# Substitutions at the interface of a minibinder with a VapC45 PIN-like protein

## The starting design

The starting design is a helical minibinder of 77 residues, set against the VapC45 PIN-like domain-containing protein of a Terriglobia bacterium. All structures and binding outcomes described here come from computed predictions of the interface, not from measurement.

Target sequence: MGDPPERSRKQFDGSQQQPPHDDFVLFLDENLHKCAPILSVLEQANIRYKRHTDIFEPGVLDEVWLPKVCQHGWIVLTKDKGIRYNELEIRAIISNKGREFVFTSGNLSGAQMAEILSKALPKIQRLSQRVSAPFIASITQKGEVHVRYDENGSVYEQRRKARSK

Starting design: NISKFAEELAKEIKENYKELSIDELAEKIAEKIKENMSEDERKNVLFYVEDFIEDYYDKKVVEFALDLMLEIFRRLQ

In silico complex, binder last:
Amino acid sequence: MGDPPERSRKQFDGSQQQPPHDDFVLFLDENLHKCAPILSVLEQANIRYKRHTDIFEPGVLDEVWLPKVCQHGWIVLTKDKGIRYNELEIRAIISNKGREFVFTSGNLSGAQMAEILSKALPKIQRLSQRVSAPFIASITQKGEVHVRYDENGSVYEQRRKARSK
Amino acid sequence: NISKFAEELAKEIKENYKELSIDELAEKIAEKIKENMSEDERKNVLFYVEDFIEDYYDKKVVEFALDLMLEIFRRLQ
Repeated sequence: MGDPPERSRKQFDGSQQQPPHDDFVLFLDENLHKCAPILSVLEQANIRYKRHTDIFEPGVLDEVWLPKVCQHGWIVLTKDKGIRYNELEIRAIISNKGREFVFTSGNLSGAQMAEILSKALPKIQRLSQRVSAPFIASITQKGEVHVRYDENGSVYEQRRKARSK
Repeated sequence: NISKFAEELAKEIKENYKELSIDELAEKIAEKIKENMSEDERKNVLFYVEDFIEDYYDKKVVEFALDLMLEIFRRLQ
């Protein structure tokens, strides 16, 4: 088995900042590490991933592990946390120039999330290549992907400002 | 459960968008959100409603909902 393509060569070029071909690494939070169907989808698609449980101790605060994940350039994949998909996590992702995708339904089984992820993966990859960090995007029940926040705030705040012009 | 509540709101929008103006429906929906969601939850419920409408309803409902969500957002400020 050969090594993955050399990513560091493109980062050291220095003449232009381009996303590397192999710079797509998902980071699965604690809510997803037990989800064998999601891992199977990622492995079948040859997507590199890291898991919170493999890197961090249980109970580490979001304020601690999110900056480290963002510093690595890894893209957070998580599921709906209800009210806690909120100010602290948003602030940490945005302030650390991170990228995050969130399943926005809280009632999905692991198999349902895997099915949704299989549909969404090409869109996640395209959005990650085309949209500059930071951002937070939703993954819908039908596998669509929508940016919800970027460094300019929520999309509702941005739409309101555009409308008043 | 915010996701289930948002689905209920999306269905109400679908049921009423032909009969009520954006102002009338936004007032009705904004009041339901205030009664059922804390201030911290309110912005997020709109994302869930919009996602559900875009996934499950036709373009006519989607176009109405995009304008409606902005009016609800204004009323929740």

Helix 3 of the binder supplies most of the interface. Its Asp51, Asp55 and Tyr56 meet a target strand and loop running from Ser138 to Lys142, while Leu46, Phe47 and Glu50 gather around target Tyr156. Helix 4 lies along the target helix bearing Tyr156, Arg159 and Arg163. Each design below makes one substitution in the best design so far. Residues numbered 80 or above always belong to the target, and the rest to the binder.

## The target's His146 strand and Ser105 loop

The first design has asparagine in place of Glu54, a helix 3 residue that hydrogen-bonds to target His146. In this variant, the predicted bond with the target is about as strong as in the starting design. The shorter, neutral Asn54 makes no stable contact, which suggests that the link to His146 contributes little. Glu54 stays.

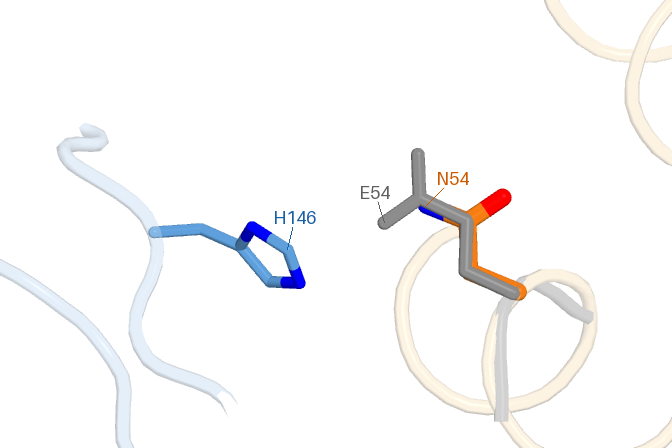
Asparagine (orange) in place of binder Glu54 (gray), with target His146 (blue). Dashes in these pictures mark polar contacts in a single prediction; the text follows the consensus of the predictions, so the two can differ.

The next design puts tyrosine in place of Ser3, which lies in helix 1 and only grazes target Thr104, Ser105 and Gly106. For this substitution, the model expects binding to rise. Tyr3 rests against Ser105 and Gly106, probably because its broad ring reaches a stretch of loop that serine is too small to cover. Tyr3 is carried forward.

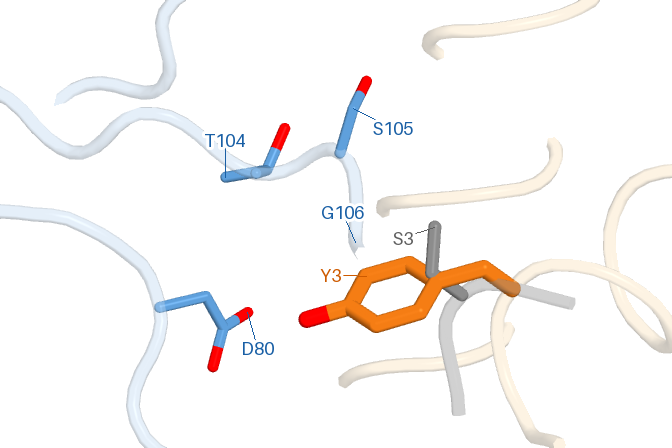
Tyrosine in place of binder Ser3, with target Asp80, Thr104, Ser105 and Gly106.

Histidine in place of Tyr3 changes the ring that now covers target Ser105 and Gly106. Compared with the best design so far, this binder shows a loss of predicted affinity. His3 still lies against both residues and adds hydrogen bonds to the backbone of Thr104 and Gly106, while binder Lys43 loses its salt bridge to target Glu157. A larger, less polar ring may be worth more here than the added hydrogen bonds. Tyr3 is retained.

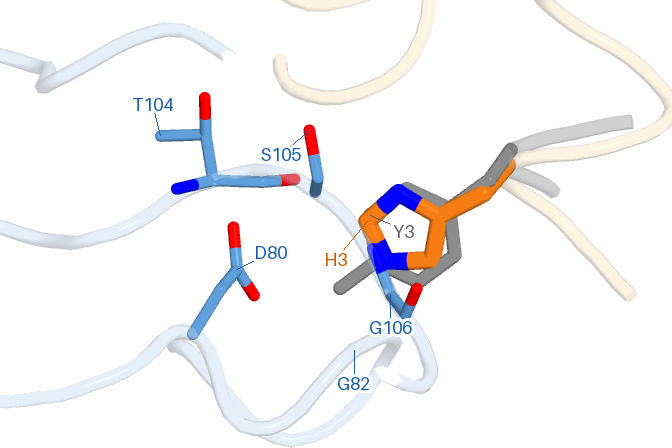
Histidine in place of binder Tyr3, with target Asp80, Gly82, Thr104, Ser105 and Gly106.

## The target helix from Val155 to Arg163

Tyrosine in place of Phe47 adds a hydroxyl to a helix 3 ring nestled among target Arg148, Tyr149 and Tyr156. The binder bearing it is predicted to engage the target far less tightly than the best design so far. Tyr47 keeps those neighbors, touches Val155 and hydrogen-bonds to the backbone of Arg148 and Val155, while the Lys43 salt bridge is again lost. These contacts do not readily explain so large a drop, though burying a polar group may cost more than its hydrogen bonds repay. Phe47 stays.

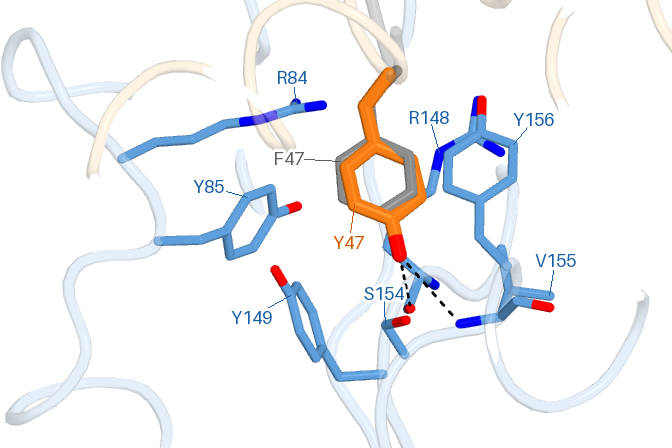
Tyrosine in place of binder Phe47, with target Arg148, Tyr149, Val155 and Tyr156.

In helix 4, glutamate in place of Arg74 reverses the charge of a side chain that leans on target Arg160. Its predicted effect is to strengthen binding. Glu74 keeps that contact, binder Glu71 takes over from Asp67 as the salt-bridge partner of target Arg163, and binder Asp51 gains a hydrogen bond to target Thr104. An acid probably suits this arginine-rich surface better than another positive charge does. The bridge from Lys43 to Glu157 disappears here too, so its loss alone is unlikely to explain the earlier declines. Glu74 is carried forward.

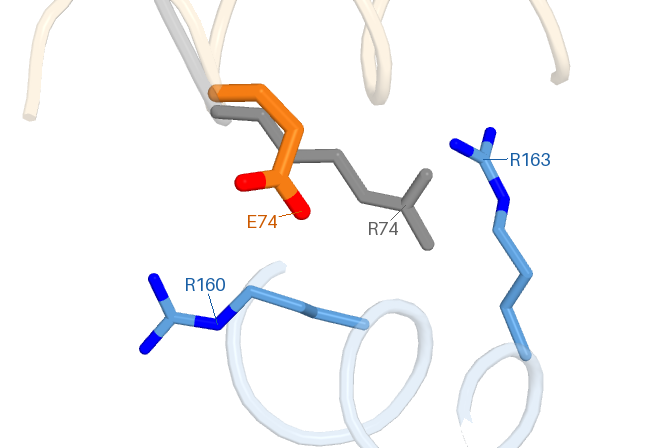
Glutamate in place of binder Arg74, with target Arg160 and Arg163.

## The edge near target Ile83

Glutamine in place of Glu41 removes the charge from a residue that sits against target Ile83, early in helix 3. In this variant, the modelled bond with the target is about as strong as in the best design so far. Gln41 only brushes Ile83, while salt bridges form from binder Lys43 to target Glu157 and from binder Glu74 to target Arg163. Neither the charge nor close contact with Ile83 appears essential at this position. Glu41 remains.

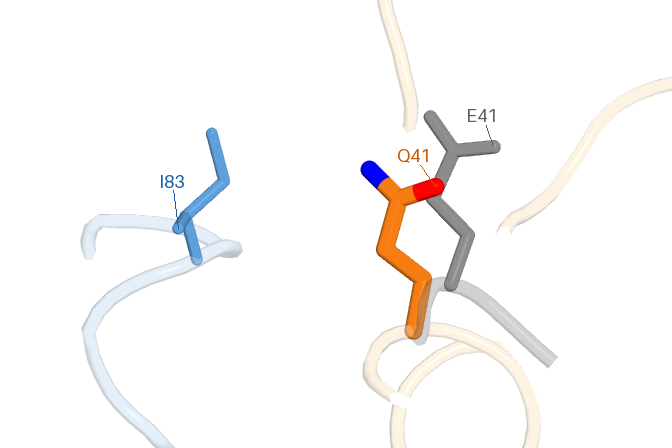
Glutamine in place of binder Glu41, with target Ile83.

Valine in place of Glu41 offers the same target residue, Ile83, a short hydrophobic neighbor. Here the model expects binding to fall. Val41 scarcely reaches Ile83, although binder Phe47 gains contact with target Val155 and Glu74 pairs with Arg163. Glutamine loosens the Ile83 contact without penalty, so the likelier cause is valine itself, which is nonpolar, branched near the backbone and less suited to a helix. Glu41 is kept.

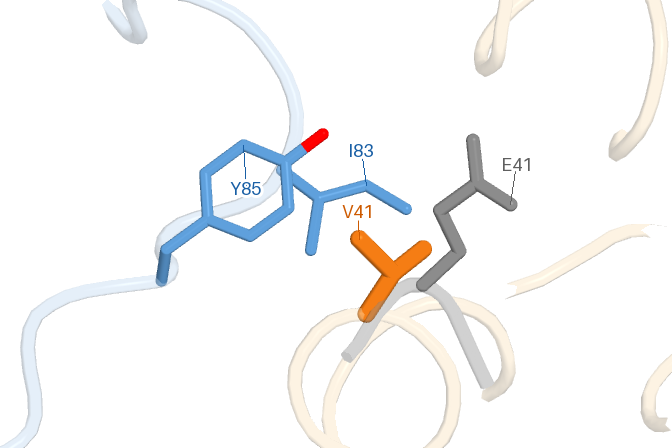
Valine in place of binder Glu41, with target Ile83 and Tyr85.

Asparagine in place of Asp40 neutralizes the adjacent residue, which has only marginal contact with target Ile83 and Arg84. Relative to the best design so far, this binder shows essentially no change in predicted affinity. Asn40 merely skims Ile83, consistent with a peripheral position whose charge matters little. Asp40 stays.

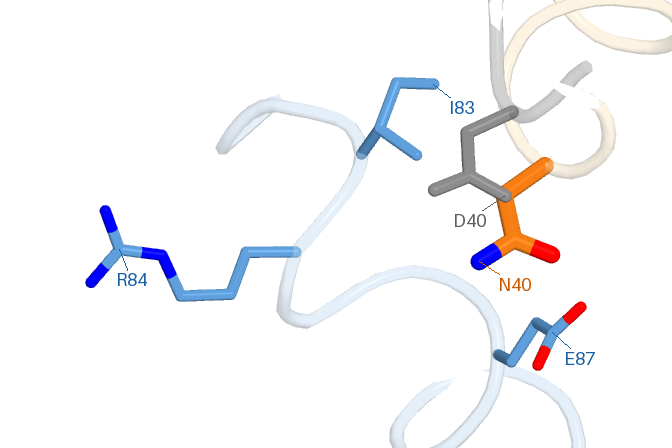
Asparagine in place of binder Asp40, with target Ile83, Arg84 and Glu87.

## Along the binding face of helix 3

The next design has asparagine in place of Asp55. This aspartate fits against target Thr140 and Lys142, hydrogen-bonding to Thr140 and to the backbone of Gln141 and Lys142. The binder bearing Asn55 is predicted to engage the target far less tightly than the best design so far. It cannot be placed reliably on the target, so its contacts are unknown. A plausible reading is that the loop needs a charged carboxylate to accept its hydrogen bonds, and that an amide of similar shape cannot stand in. Asp55 is retained.

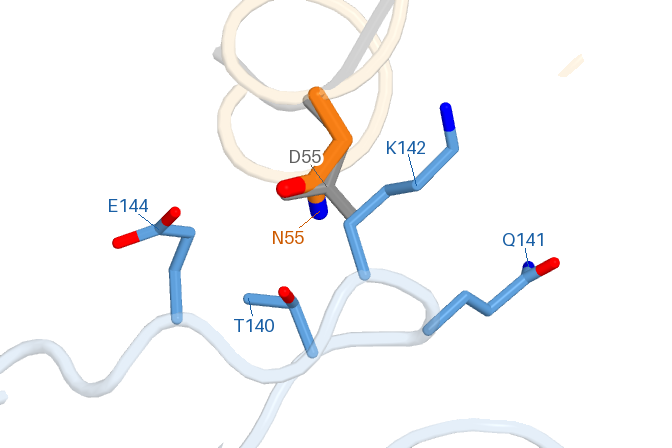
Asparagine in place of binder Asp55, laid onto the earlier design's pose, with target Thr140, Gln141, Lys142 and Glu144.

Phenylalanine in place of Leu46 enlarges a residue that lies against target Tyr156 and hydrogen-bonds to it through the binder's backbone. The predicted effect is to weaken binding greatly. Phe46 still touches Tyr156, but the hydrogen bond is gone, and new contacts from binder Asn44 to target Tyr85 and from Phe47 to Val155 do not compensate. The bulkier ring probably disturbs the seating of Tyr156. Leu46 stays.

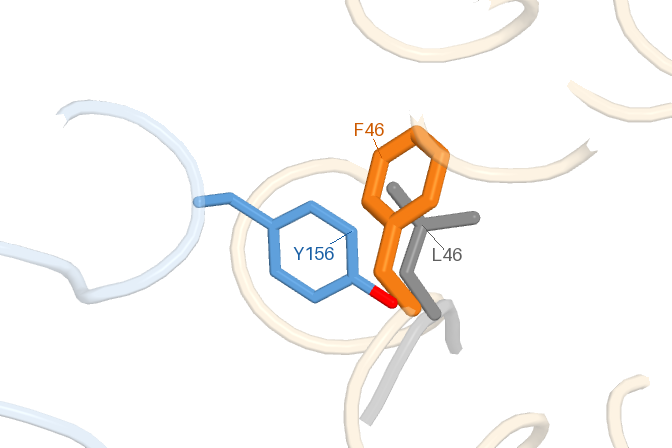
Phenylalanine in place of binder Leu46, with target Tyr156.

Valine in place of Asn44 replaces a polar side chain that contacts target Ile83 and Arg84. In this variant, the computed bond with the target is about as strong as in the best design so far. Val44 keeps Ile83 but leaves Arg84, and binder Phe47 gains contact with target Val155. These small changes may offset one another. Asn44 remains.

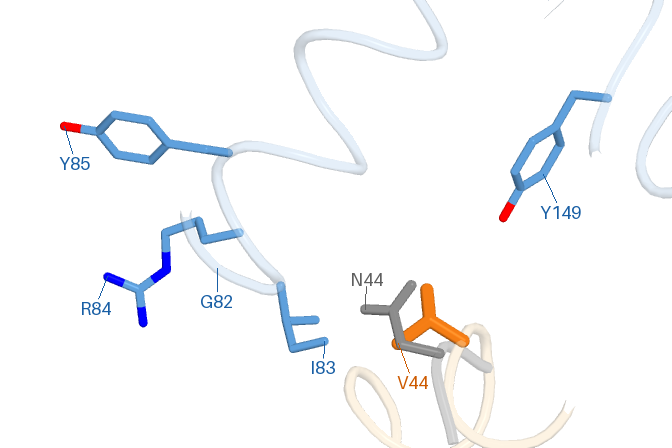
Valine in place of binder Asn44, with target Gly82, Ile83, Arg84, Tyr85 and Tyr149.

Asparagine in place of Phe47 puts a small amide where the ring meets target Arg148, Tyr149 and Tyr156. For this design, the model expects binding to fall sharply. No trustworthy arrangement of the complex emerges, so no new contacts can be described. Together with the tyrosine result, this suggests that the site needs a side chain that is both large and nonpolar. Phe47 is kept.

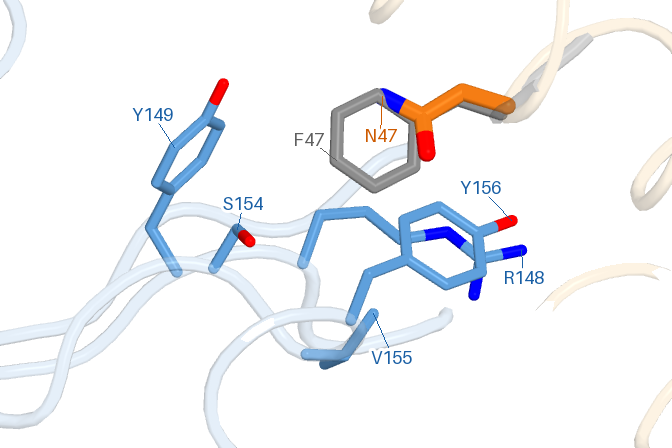
Asparagine in place of binder Phe47, laid onto the earlier design's pose, with target Arg148, Tyr149, Val155 and Tyr156.

Threonine in place of Glu50 alters a residue that now forms salt bridges with target Arg148 and Arg159 and hydrogen-bonds to Tyr156. Against the best design so far, this binder shows a loss of predicted affinity. Thr50 keeps the hydrogen bond and touches Arg148, but cannot form salt bridges. Farther along, binder Asp55 trades the backbone of target Gln141 and Lys142 for Glu144 and His146, and binder Tyr56 loses its hydrogen bond to Gln141. The lost charge pairing and this rearrangement probably outweigh a new hydrogen bond from the Phe47 backbone to Tyr156. Glu50 stays.

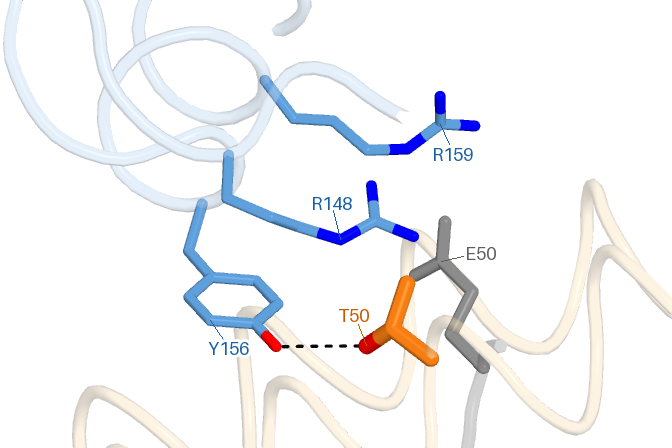
Threonine in place of binder Glu50, with target Arg148, Tyr156 and Arg159.

## Around target Arg163 and Tyr156

Leucine in place of Glu71 puts a hydrophobic side chain where helix 4 forms a salt bridge with target Arg163. The binder bearing it is expected to engage the target less tightly than the best design so far. Leu71 hardly meets Arg163, which supports the inference that this basic surface favors acidic partners. Glu71 is retained.

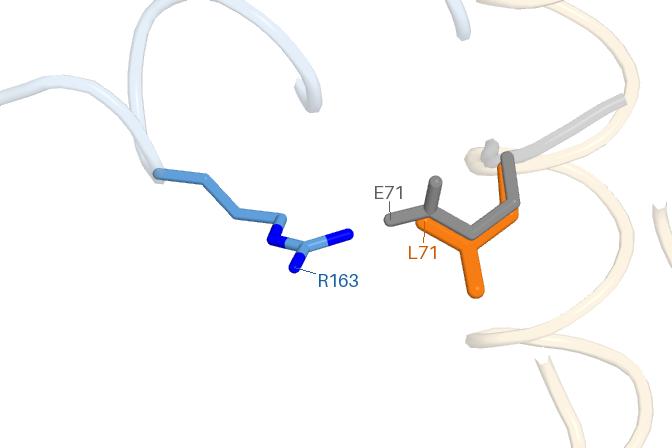
Leucine in place of binder Glu71, with target Arg163.

Isoleucine in place of Lys43 changes a helix 3 residue that, in the best design so far, makes only glancing contact with target Glu87. Its predicted effect is to strengthen binding. Ile43 settles against target Tyr156, and binder Phe47 gains contact with Val155. Binder Glu50 and Glu54 lose salt bridges to target Arg148, and Asp51 loses its hydrogen bond to Thr104. Fuller nonpolar enclosure of Tyr156 seems to be worth more than these polar links. Ile43 is carried forward.

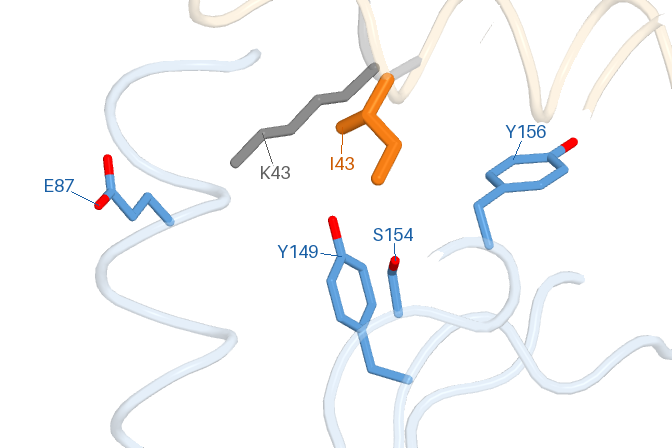
Isoleucine in place of binder Lys43, with target Glu87, Tyr149, Ser154 and Tyr156.

## The interface as a whole

The best design overall combines Tyr3, Ile43 and Glu74, and is predicted to bind far more strongly than the starting design, with a confidently modelled interface.

Final design: NIYKFAEELAKEIKENYKELSIDELAEKIAEKIKENMSEDERINVLFYVEDFIEDYYDKKVVEFALDLMLEIFERLQ

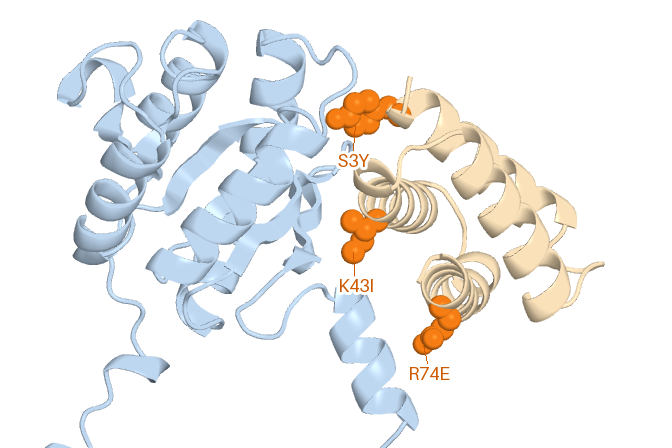
The final complex, with the target in pale blue, the binder in pale orange and the substituted side chains Tyr3, Ile43 and Glu74 as orange spheres.

The predictions favor a closely fitted nonpolar surround for target Tyr156, built from binder Ile43, Leu46 and Phe47, with the untested Met69 and Phe73 alongside. They also favor acids at particular sites: Asp55 at the target's Thr140 to Lys142 segment, Glu50 by Arg159, and Glu71 and Glu74 facing Arg160 and Arg163. At binder position 3, tyrosine suits the target's Ser105 loop better than serine or histidine.

Binder positions 40, 44 and 54 tolerate the neutral replacements tried but gain nothing from them, and position 41 accepts glutamine but not valine. The predictions weigh most heavily against a polar group at position 47, a bulky ring at 46 and an amide in place of the carboxylate at 55. Extra hydrogen bonds, as His3 and Tyr47 show, do not by themselves raise predicted affinity.